# Reading a nanobody interface on 8-oxo-dGTP diphosphatase

The starting design is a nanobody set against a mostly helical patch of 8-oxo-dGTP diphosphatase from Planctomycetota.

Target: MKPYGLGVKAIINDSHGQILLLRRSAQSKRFAGTWEFPGGKVDAGEAFDAALLREVAEETGLTIALDKVAGATHYEMPEIRLAVLFIEARLEAGEVRLSDEHDDYCWVPPGELAHLDMSEQLHEFIVDYLQRGGRQGV

Starting nanobody: QVQLQESGGGLVQAGGSLRLSCAVSGIIFSLRVLYWYRQAPGKQRELVAIINKNGNTVYADSAKGRFTISRDNTKNTVYLQMDNLKPEDTAVYYCNARQDGKGYWGQGTQVTVSS

Here is the predicted structure of the unmutated complex.
Amino acid sequence: MKPYGLGVKAIINDSHGQILLLRRSAQSKRFAGTWEFPGGKVDAGEAFDAALLREVAEETGLTIALDKVAGATHYEMPEIRLAVLFIEARLEAGEVRLSDEHDDYCWVPPGELAHLDMSEQLHEFIVDYLQRGGRQGV
Amino acid sequence: QVQLQESGGGLVQAGGSLRLSCAVSGIIFSLRVLYWYRQAPGKQRELVAIINKNGNTVYADSAKGRFTISRDNTKNTVYLQMDNLKPEDTAVYYCNARQDGKGYWGQGTQVTVSS
Repeated sequence: MKPYGLGVKAIINDSHGQILLLRRSAQSKRFAGTWEFPGGKVDAGEAFDAALLREVAEETGLTIALDKVAGATHYEMPEIRLAVLFIEARLEAGEVRLSDEHDDYCWVPPGELAHLDMSEQLHEFIVDYLQRGGRQGV
Repeated sequence: QVQLQESGGGLVQAGGSLRLSCAVSGIIFSLRVLYWYRQAPGKQRELVAIINKNGNTVYADSAKGRFTISRDNTKNTVYLQMDNLKPEDTAVYYCNARQDGKGYWGQGTQVTVSS
């Protein structure tokens, strides 16, 4: 049986209410060139909130303040089953500086999140998230 | 083998309505996010609507207020109700589903809206 892992993703809001998305590098093994939230896998022995702050800093250089859990999704991969938590966050400091894992970024209004090319699992979460928050875009 | 088959397209006058259907087989339909796209001549394919497994929806700006995506899990079918059609809605309409990281497309159905 393949193991379970935990991933954490940040829905980072700037002072204008826009949300950060990163585009996966063309060299990525899975989902290359698709858009996603910053974040990654939680390491063994690591608290998930510390992991999220670490991943965001590594991938974007940003300092963020975490708020609340917004939901979850799940990815089935050949070597692991990954549960992913989505955590709302506010931008506290910094300008985006990408790591090699991502080749582009954008800040988008919440109502435009679902229009970007994303995994099915991410669209599954986002459509519900927008419904609950009333951020359908008008 | 995954198959998607669109139907319900045709010629309609501006202001009219059409209902598109897409019958899906070979996937676990009730667990899937379903999509409608369209492609007008000389343009790139663009998203029209999304419906997730819970029945919640998102629309492109061009479709909001005029189009309604819906699903029937007992018939493994996703629908697009298109009302108040305009000439700029003329396109080939495609349904799309994804499973195991792979996307599947139908052959498309032509919608033509005359002035």

Residues are numbered sequentially along each chain, not by an antibody scheme. Every structure and binding effect here comes from computation rather than experiment.

The binder's CDR1 meets target Glu120, His123 and Glu124. CDR2 runs along Glu124, Val127, Asp128 and Gln131 and reaches Ala114 and His115, while CDR3 touches Met118 and Glu120.

Each variant is compared with the working design, the best so far. Substituted residues always belong to the binder, and their contact partners to the target.

## Arg32→His and Asn54→Tyr

Q: Arg32 forms a salt bridge with Glu120, and Asn54 hydrogen-bonds to Asp128. What happens with rings at both positions?

A: The variant ranks far lower, with no reliable pose. Histidine, shorter and mostly neutral, probably replaces the salt bridge poorly, though tyrosine may share the blame.

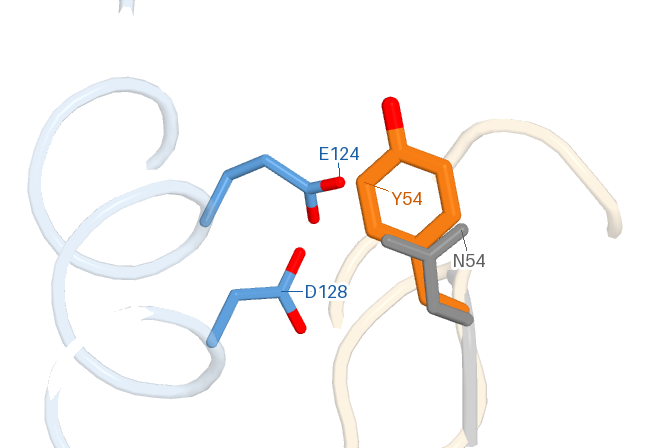
Asn54→Tyr overlaid on the earlier pose near Glu124 and Asp128, with the old side chain gray, the new one orange and target residues blue. Dashes in these pictures mark polar contacts in a single prediction; a bond that most other predictions lack is treated as absent in the text.

## Asn54→Lys and Gly101→Glu

Q: Asn54 bonds to Asp128, while Gly101 has no steady partner. What does charging both do?

A: Predicted binding is improved, and this becomes the working design. Lys54 forms a salt bridge with Asp128, and Glu101 forms one with Arg30 while touching Phe31. Binder Arg98 also pairs with Asp117. The new charge pairs apparently outweigh losing binder Lys53's bridge to Glu124 and Tyr59's backbone bond to His115.

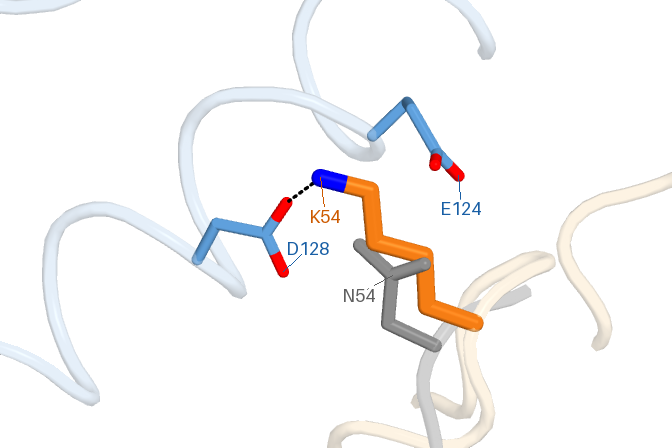
Asn54→Lys beside target Glu124 and Asp128.

## Arg32→Glu and Asn56→Gly

Q: Arg32 pairs with Glu120; Asn56 bonds to Asp128 and touches Gln131. What follows from reversing one charge and removing the other side chain?

A: The pair is predicted to be harmful. Glu32 probably repels nearby Glu120, and Gly56 loses the hydrogen bond, only grazing Val127 and Gln131.

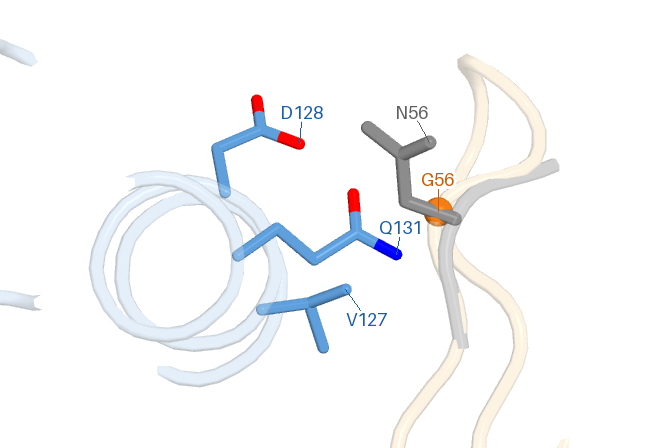
Asn56→Gly with target Val127, Asp128 and Gln131.

## Asn52→Tyr and Arg98→Gly

Q: Asn52 bonds to Asp128 and the Glu124 backbone and lies against Val127. Arg98 engages Asp117 and the Met118 backbone. How does replacing both fare?

A: Predicted binding is sharply reduced, and no dependable pose emerges. Tyrosine may crowd the helix, while glycine cannot make arginine's bonds.

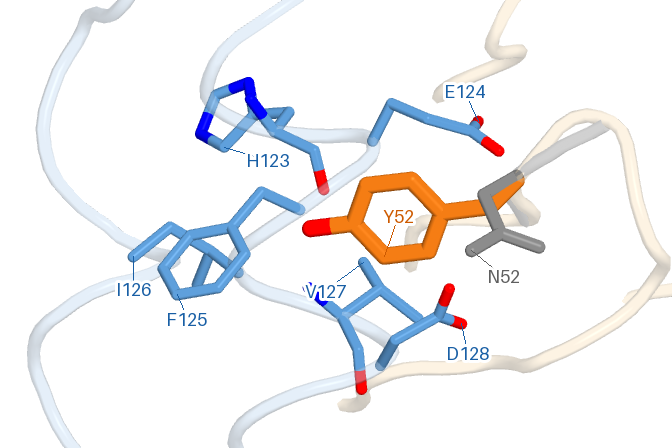
Asn52→Tyr overlaid on the earlier pose, beside target His123 through Asp128.

## Leu31→Glu and Lys53→Ser

Q: Leu31 only brushes Glu120. Lys53 rests against Glu124 and bonds to it through its own backbone. What does shifting both toward negative charge do?

A: The variant ranks higher and becomes the working design. Ser53 keeps the backbone bond and adds a side-chain hydrogen bond to Glu124, while Glu31 stays marginal. That extra bond may contribute, but neither substitution is isolated.

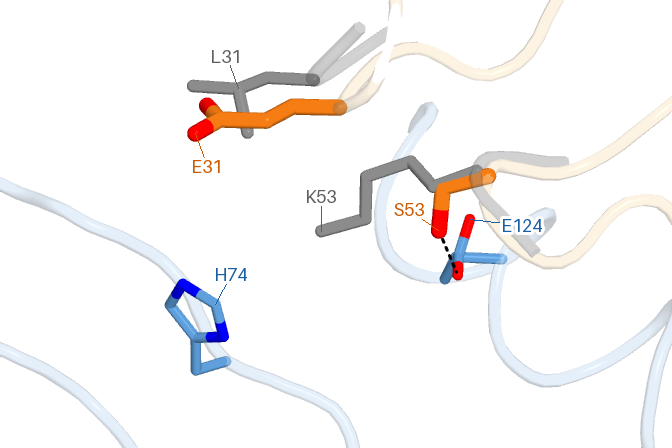
Lys53→Ser and Leu31→Glu with target His74 and Glu124.

## Ser53→Arg and Lys54→Arg

Q: Ser53 bonds to Glu124, and Lys54 pairs with Asp128. How do two arginines compare?

A: Predicted binding is essentially unchanged, so the working design stays. Arg53 trades the side-chain hydrogen bond for a salt bridge, and Arg54 preserves the Asp128 pairing. Either way of engaging these acids seems to serve.

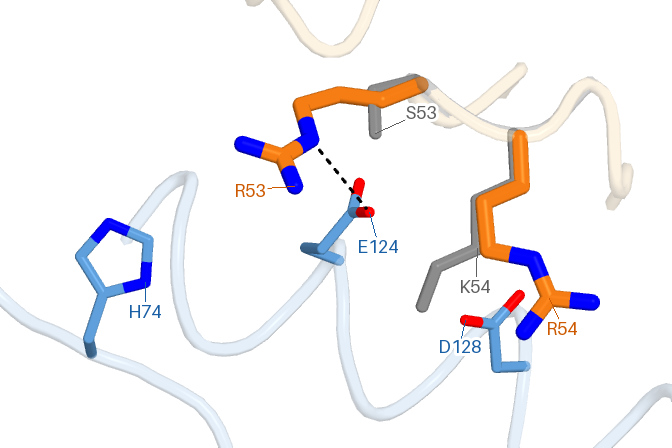
Ser53→Arg and Lys54→Arg with target His74, Glu124 and Asp128.

## Arg32→Lys and Arg98→Thr

Q: Arg32 pairs with Glu120, and Arg98 holds Asp117 and the Met118 backbone. What if both arginines go?

A: The exchange is predicted to be harmless, but is not kept. Lys32 maintains the salt bridge, and Thr98 rests against Glu120. Arg98's bonds appear dispensable here.

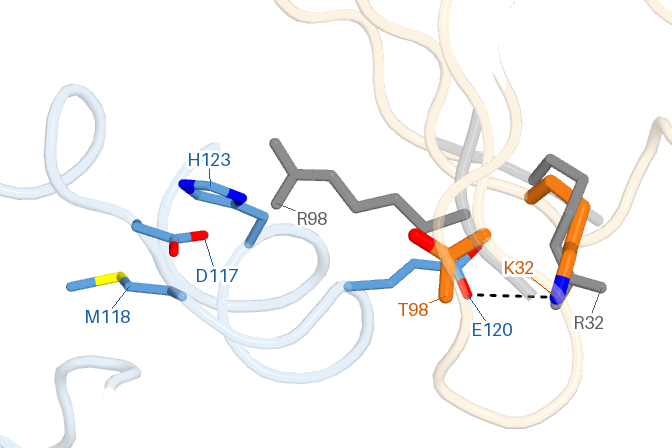
Arg98→Thr and Arg32→Lys with target Asp117, Met118, Glu120 and His123.

## Arg32→His and Val58→Arg

Q: Arg32 pairs with Glu120, while Val58 sits against Ala114, Val127 and Leu130. What does moving the positive charge do?

A: This variant ranks far lower and has no trustworthy pose. It probably weakens the salt bridge while pushing a long, charged side chain onto a nonpolar patch.

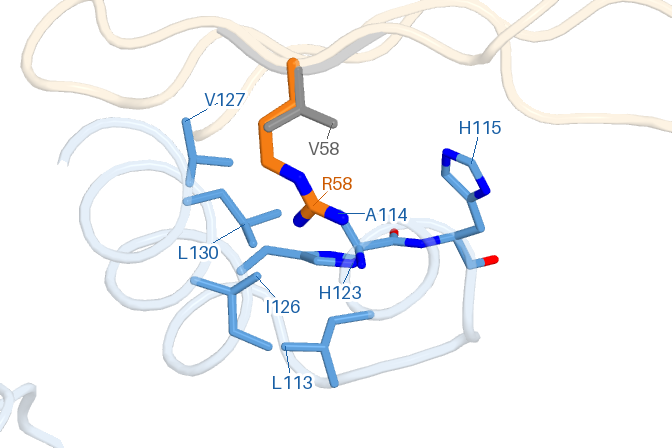
Val58→Arg overlaid on the earlier pose near target Ala114, Val127 and Leu130.

## Tyr35→Thr and Val58→Asp

Q: Tyr35 touches and hydrogen-bonds His123, and Val58 covers the nonpolar patch. How do small polar replacements fare?

A: Predicted binding is about unchanged, and the working design stands. Thr35 has no steady contact, and Asp58 merely skims the patch. Binder Val33 and Arg98 pick up His123, which may compensate, though the contacts do not fully explain the tolerance.

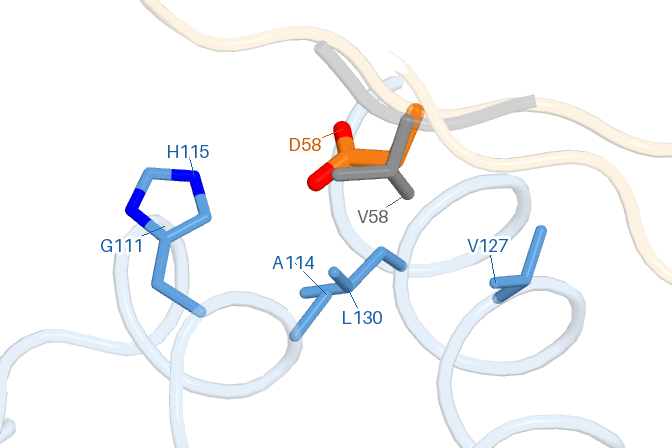
Val58→Asp with target Gly111, Ala114, His115, Val127 and Leu130.

## Asn52→Ser and Val58→Arg

Q: Asn52 bonds to Glu124 and Asp128, and Val58 touches Ala114, Val127 and Leu130. What if one shrinks and the other grows?

A: The combination is predicted to be very harmful, and the pose shifts. Ser52 retains only a Val127 contact; Arg58 leaves Ala114 and bonds to the Leu130 backbone. Losing asparagine's bonds and accommodating arginine could both cost.

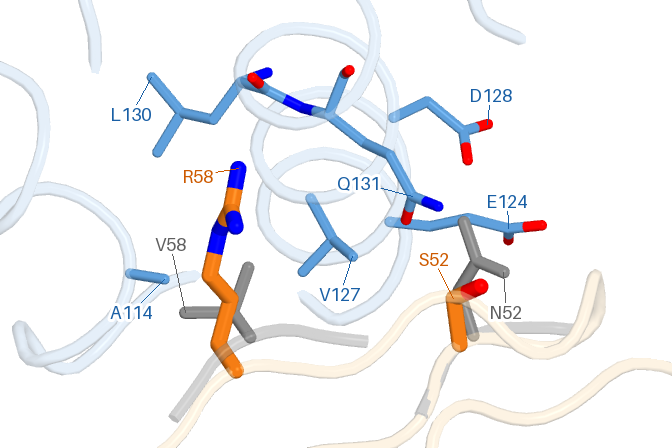
Val58→Arg and Asn52→Ser with target Ala114, Glu124, Val127, Asp128 and Leu130.

## Ile50→Phe and Asn52→Gln

Q: Ile50 touches Ala114, His123 and Val127, beside Asn52 and its two hydrogen bonds. What does enlarging both do?

A: Predicted binding is greatly reduced, with no credible pose. Glutamine keeps the amide but may overshoot its partners, and phenylalanine may lack room.

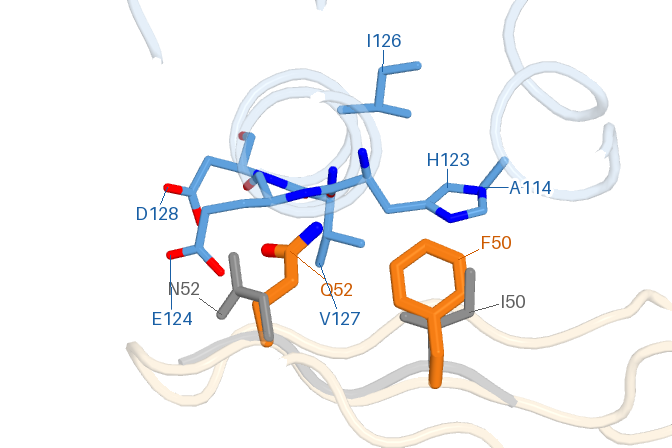
Asn52→Gln and Ile50→Phe overlaid on the earlier pose near target Ala114, His123, Glu124, Val127 and Asp128.

## Val58→Phe and Gly103→Lys

Q: Val58 lies on the nonpolar patch, and Gly103 has no steady partner. What do a ring and a positive charge bring?

A: Together they are predicted to be helpful, giving a new working design. Phe58 spreads over Ala114, His115 and Leu130, although binder Ile50 loses Ala114. Lys103 forms a salt bridge with Asp117. Either new interaction could explain the gain.

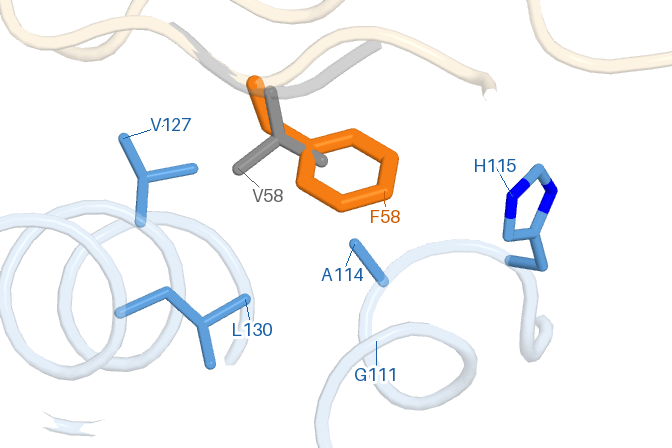
Val58→Phe with target Gly111, Ala114, His115, Val127 and Leu130.

## Ile50→Thr and Arg98→Gly

Q: Ile50 now touches His123 and Val127, and Arg98 bonds to the Met118 backbone. What does trimming both do?

A: The variant ranks lower. Thr50 keeps only Val127, Gly98 hardly reaches Glu120, and binder Glu101 loses a bond to the Phe31 backbone. Thinner packing or a looser CDR3 may be responsible.

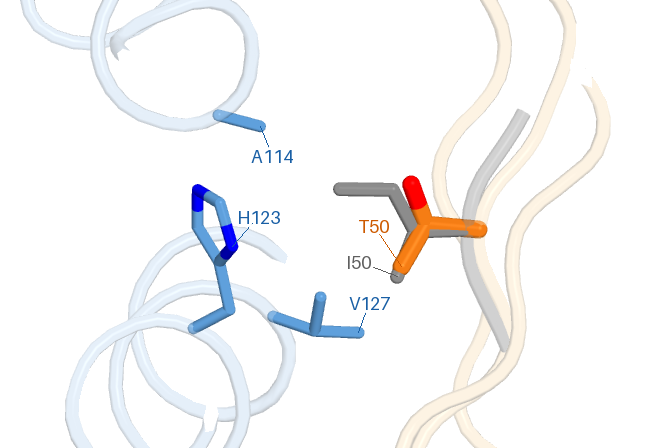
Ile50→Thr with target Ala114, His123 and Val127.

## Glu31→Ser and Thr57→Arg

Q: Glu31 brushes Glu120, and Thr57's backbone bonds to Gln131. How does this more positive variant compare?

A: It ranks about level and is set aside. Ser31 stays marginal, while Arg57 loses the bond and grazes Val127 and Gln131. Both positions seem peripheral.

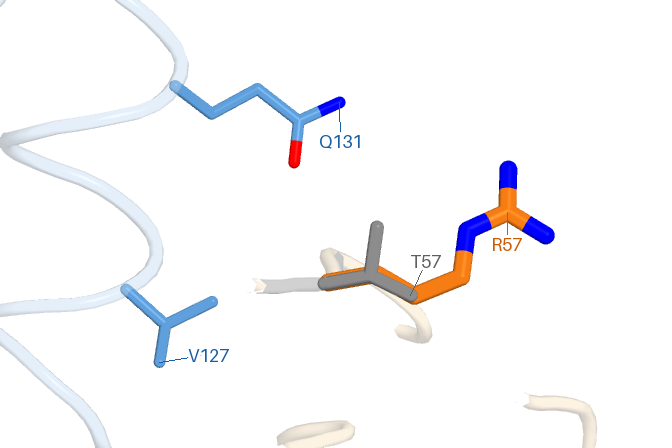
Thr57→Arg with target Val127 and Gln131.

## Asn52→Leu and Arg98→Leu

Q: Asn52 bonds to Glu124 and Asp128, and Arg98 to Met118. What happens with leucine at both?

A: Predicted binding is strongly reduced. Leu52 still touches Glu124 and Val127 without hydrogen bonds, Leu98 makes little contact, and binder Ser53 loses its backbone bond to Glu124. Since threonine was tolerated at 98, position 52 is the likelier cause: similar size apparently cannot replace the amide.

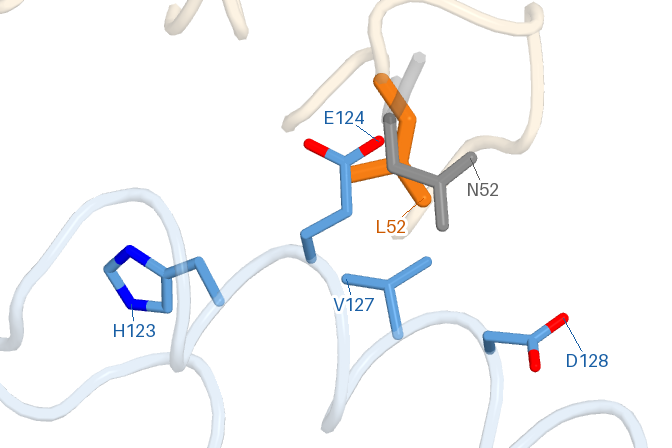
Asn52→Leu with target His123, Glu124, Val127 and Asp128.

## Lys54→Arg and Phe58→Tyr

Q: Lys54 pairs with Asp128, and Phe58 covers Ala114, His115 and Leu130. What do their close relatives offer?

A: Predicted binding is effectively unchanged, so the working design remains. Arg54 keeps the bridge; Tyr58 keeps the ring contacts and bonds to His115 and the Gly111 backbone. Those bonds may only repay the water the hydroxyl gives up.

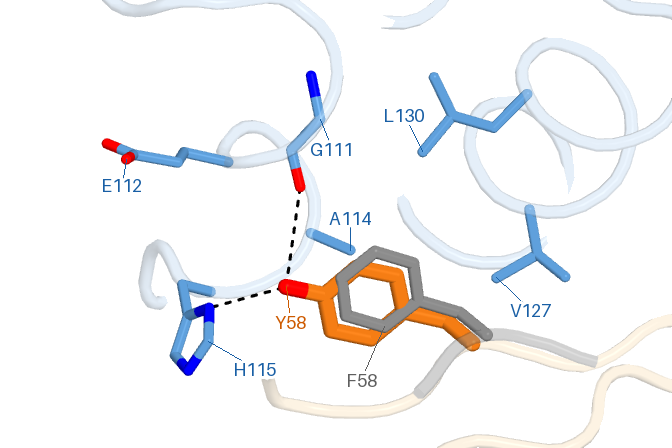
Phe58→Tyr with target Gly111, Ala114, His115 and Leu130.

## Tyr35→Ile and Ser53→Pro

Q: Tyr35 bonds to His123, and Ser53 holds Glu124 by backbone and side chain. How do nonpolar replacements fare?

A: They are predicted to be very harmful, leaving no reliable pose. Proline lacks the backbone NH that serine, lysine and arginine can all offer Glu124. With threonine tolerated at 35, proline is the stronger suspect.

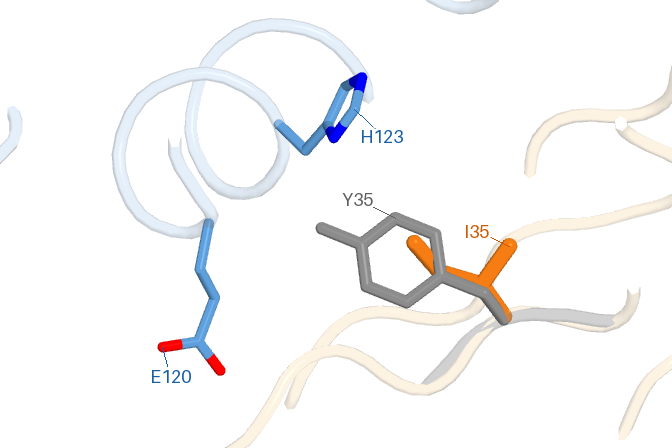
Tyr35→Ile overlaid on the earlier pose near target Glu120 and His123.

## Glu31→Gln and Asn56→Ile

Q: Glu31 brushes Glu120, while Asn56 bonds to Asp128 and touches Gln131. What does making both less polar do?

A: The pair is predicted to be harmless, without displacing the working design. Gln31 stays marginal. Ile56 lies against Val127 and Gln131, and binder Phe58 gains Val127, perhaps offsetting the hydrogen bonds lost from binder positions 52, 56 and 57.

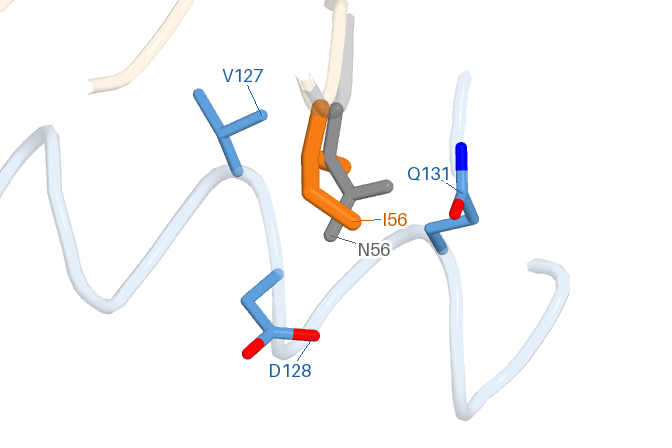
Asn56→Ile with target Val127, Asp128 and Gln131.

## The final design and what the target wants

The best design carries Leu31→Glu, Lys53→Ser, Asn54→Lys, Val58→Phe, Gly101→Glu and Gly103→Lys. It ranks far higher than the start, with a confidently predicted interface, although binder Asp61 lies near the like-charged target Glu112.

Final nanobody: QVQLQESGGGLVQAGGSLRLSCAVSGIIFSERVLYWYRQAPGKQRELVAIINSKGNTFYADSAKGRFTISRDNTKNTVYLQMDNLKPEDTAVYYCNARQDEKKYWGQGTQVTVSS

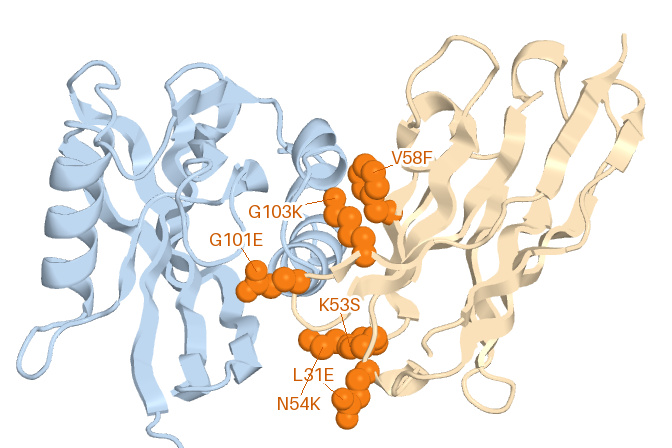
The final complex, target pale blue and binder pale orange, with side chains that differ from the start as orange spheres.

Because substitutions came in pairs, preferences at single positions are inferences. The predictions favor answering the target's acids: arginine or lysine at binder 32 for Glu120 and at 54 for Asp128, and lysine at 103 for Asp117. Binder Glu101 suits target Arg30 and Phe31.

At the centre they favor binder Asn52, since every variant replacing it ranks far lower, and serine or arginine at 53, with a backbone NH for Glu124. Binder Ile50 suits target His123 and Val127, and phenylalanine or tyrosine at 58 suits Ala114, His115 and Leu130. Binder positions 31, 35, 56, 57 and 98 allow some variation.

The predictions argue against histidine or glutamate at binder 32, proline at 53, arginine at 58, glycine at 56 or 98, and losing the short amide at 52.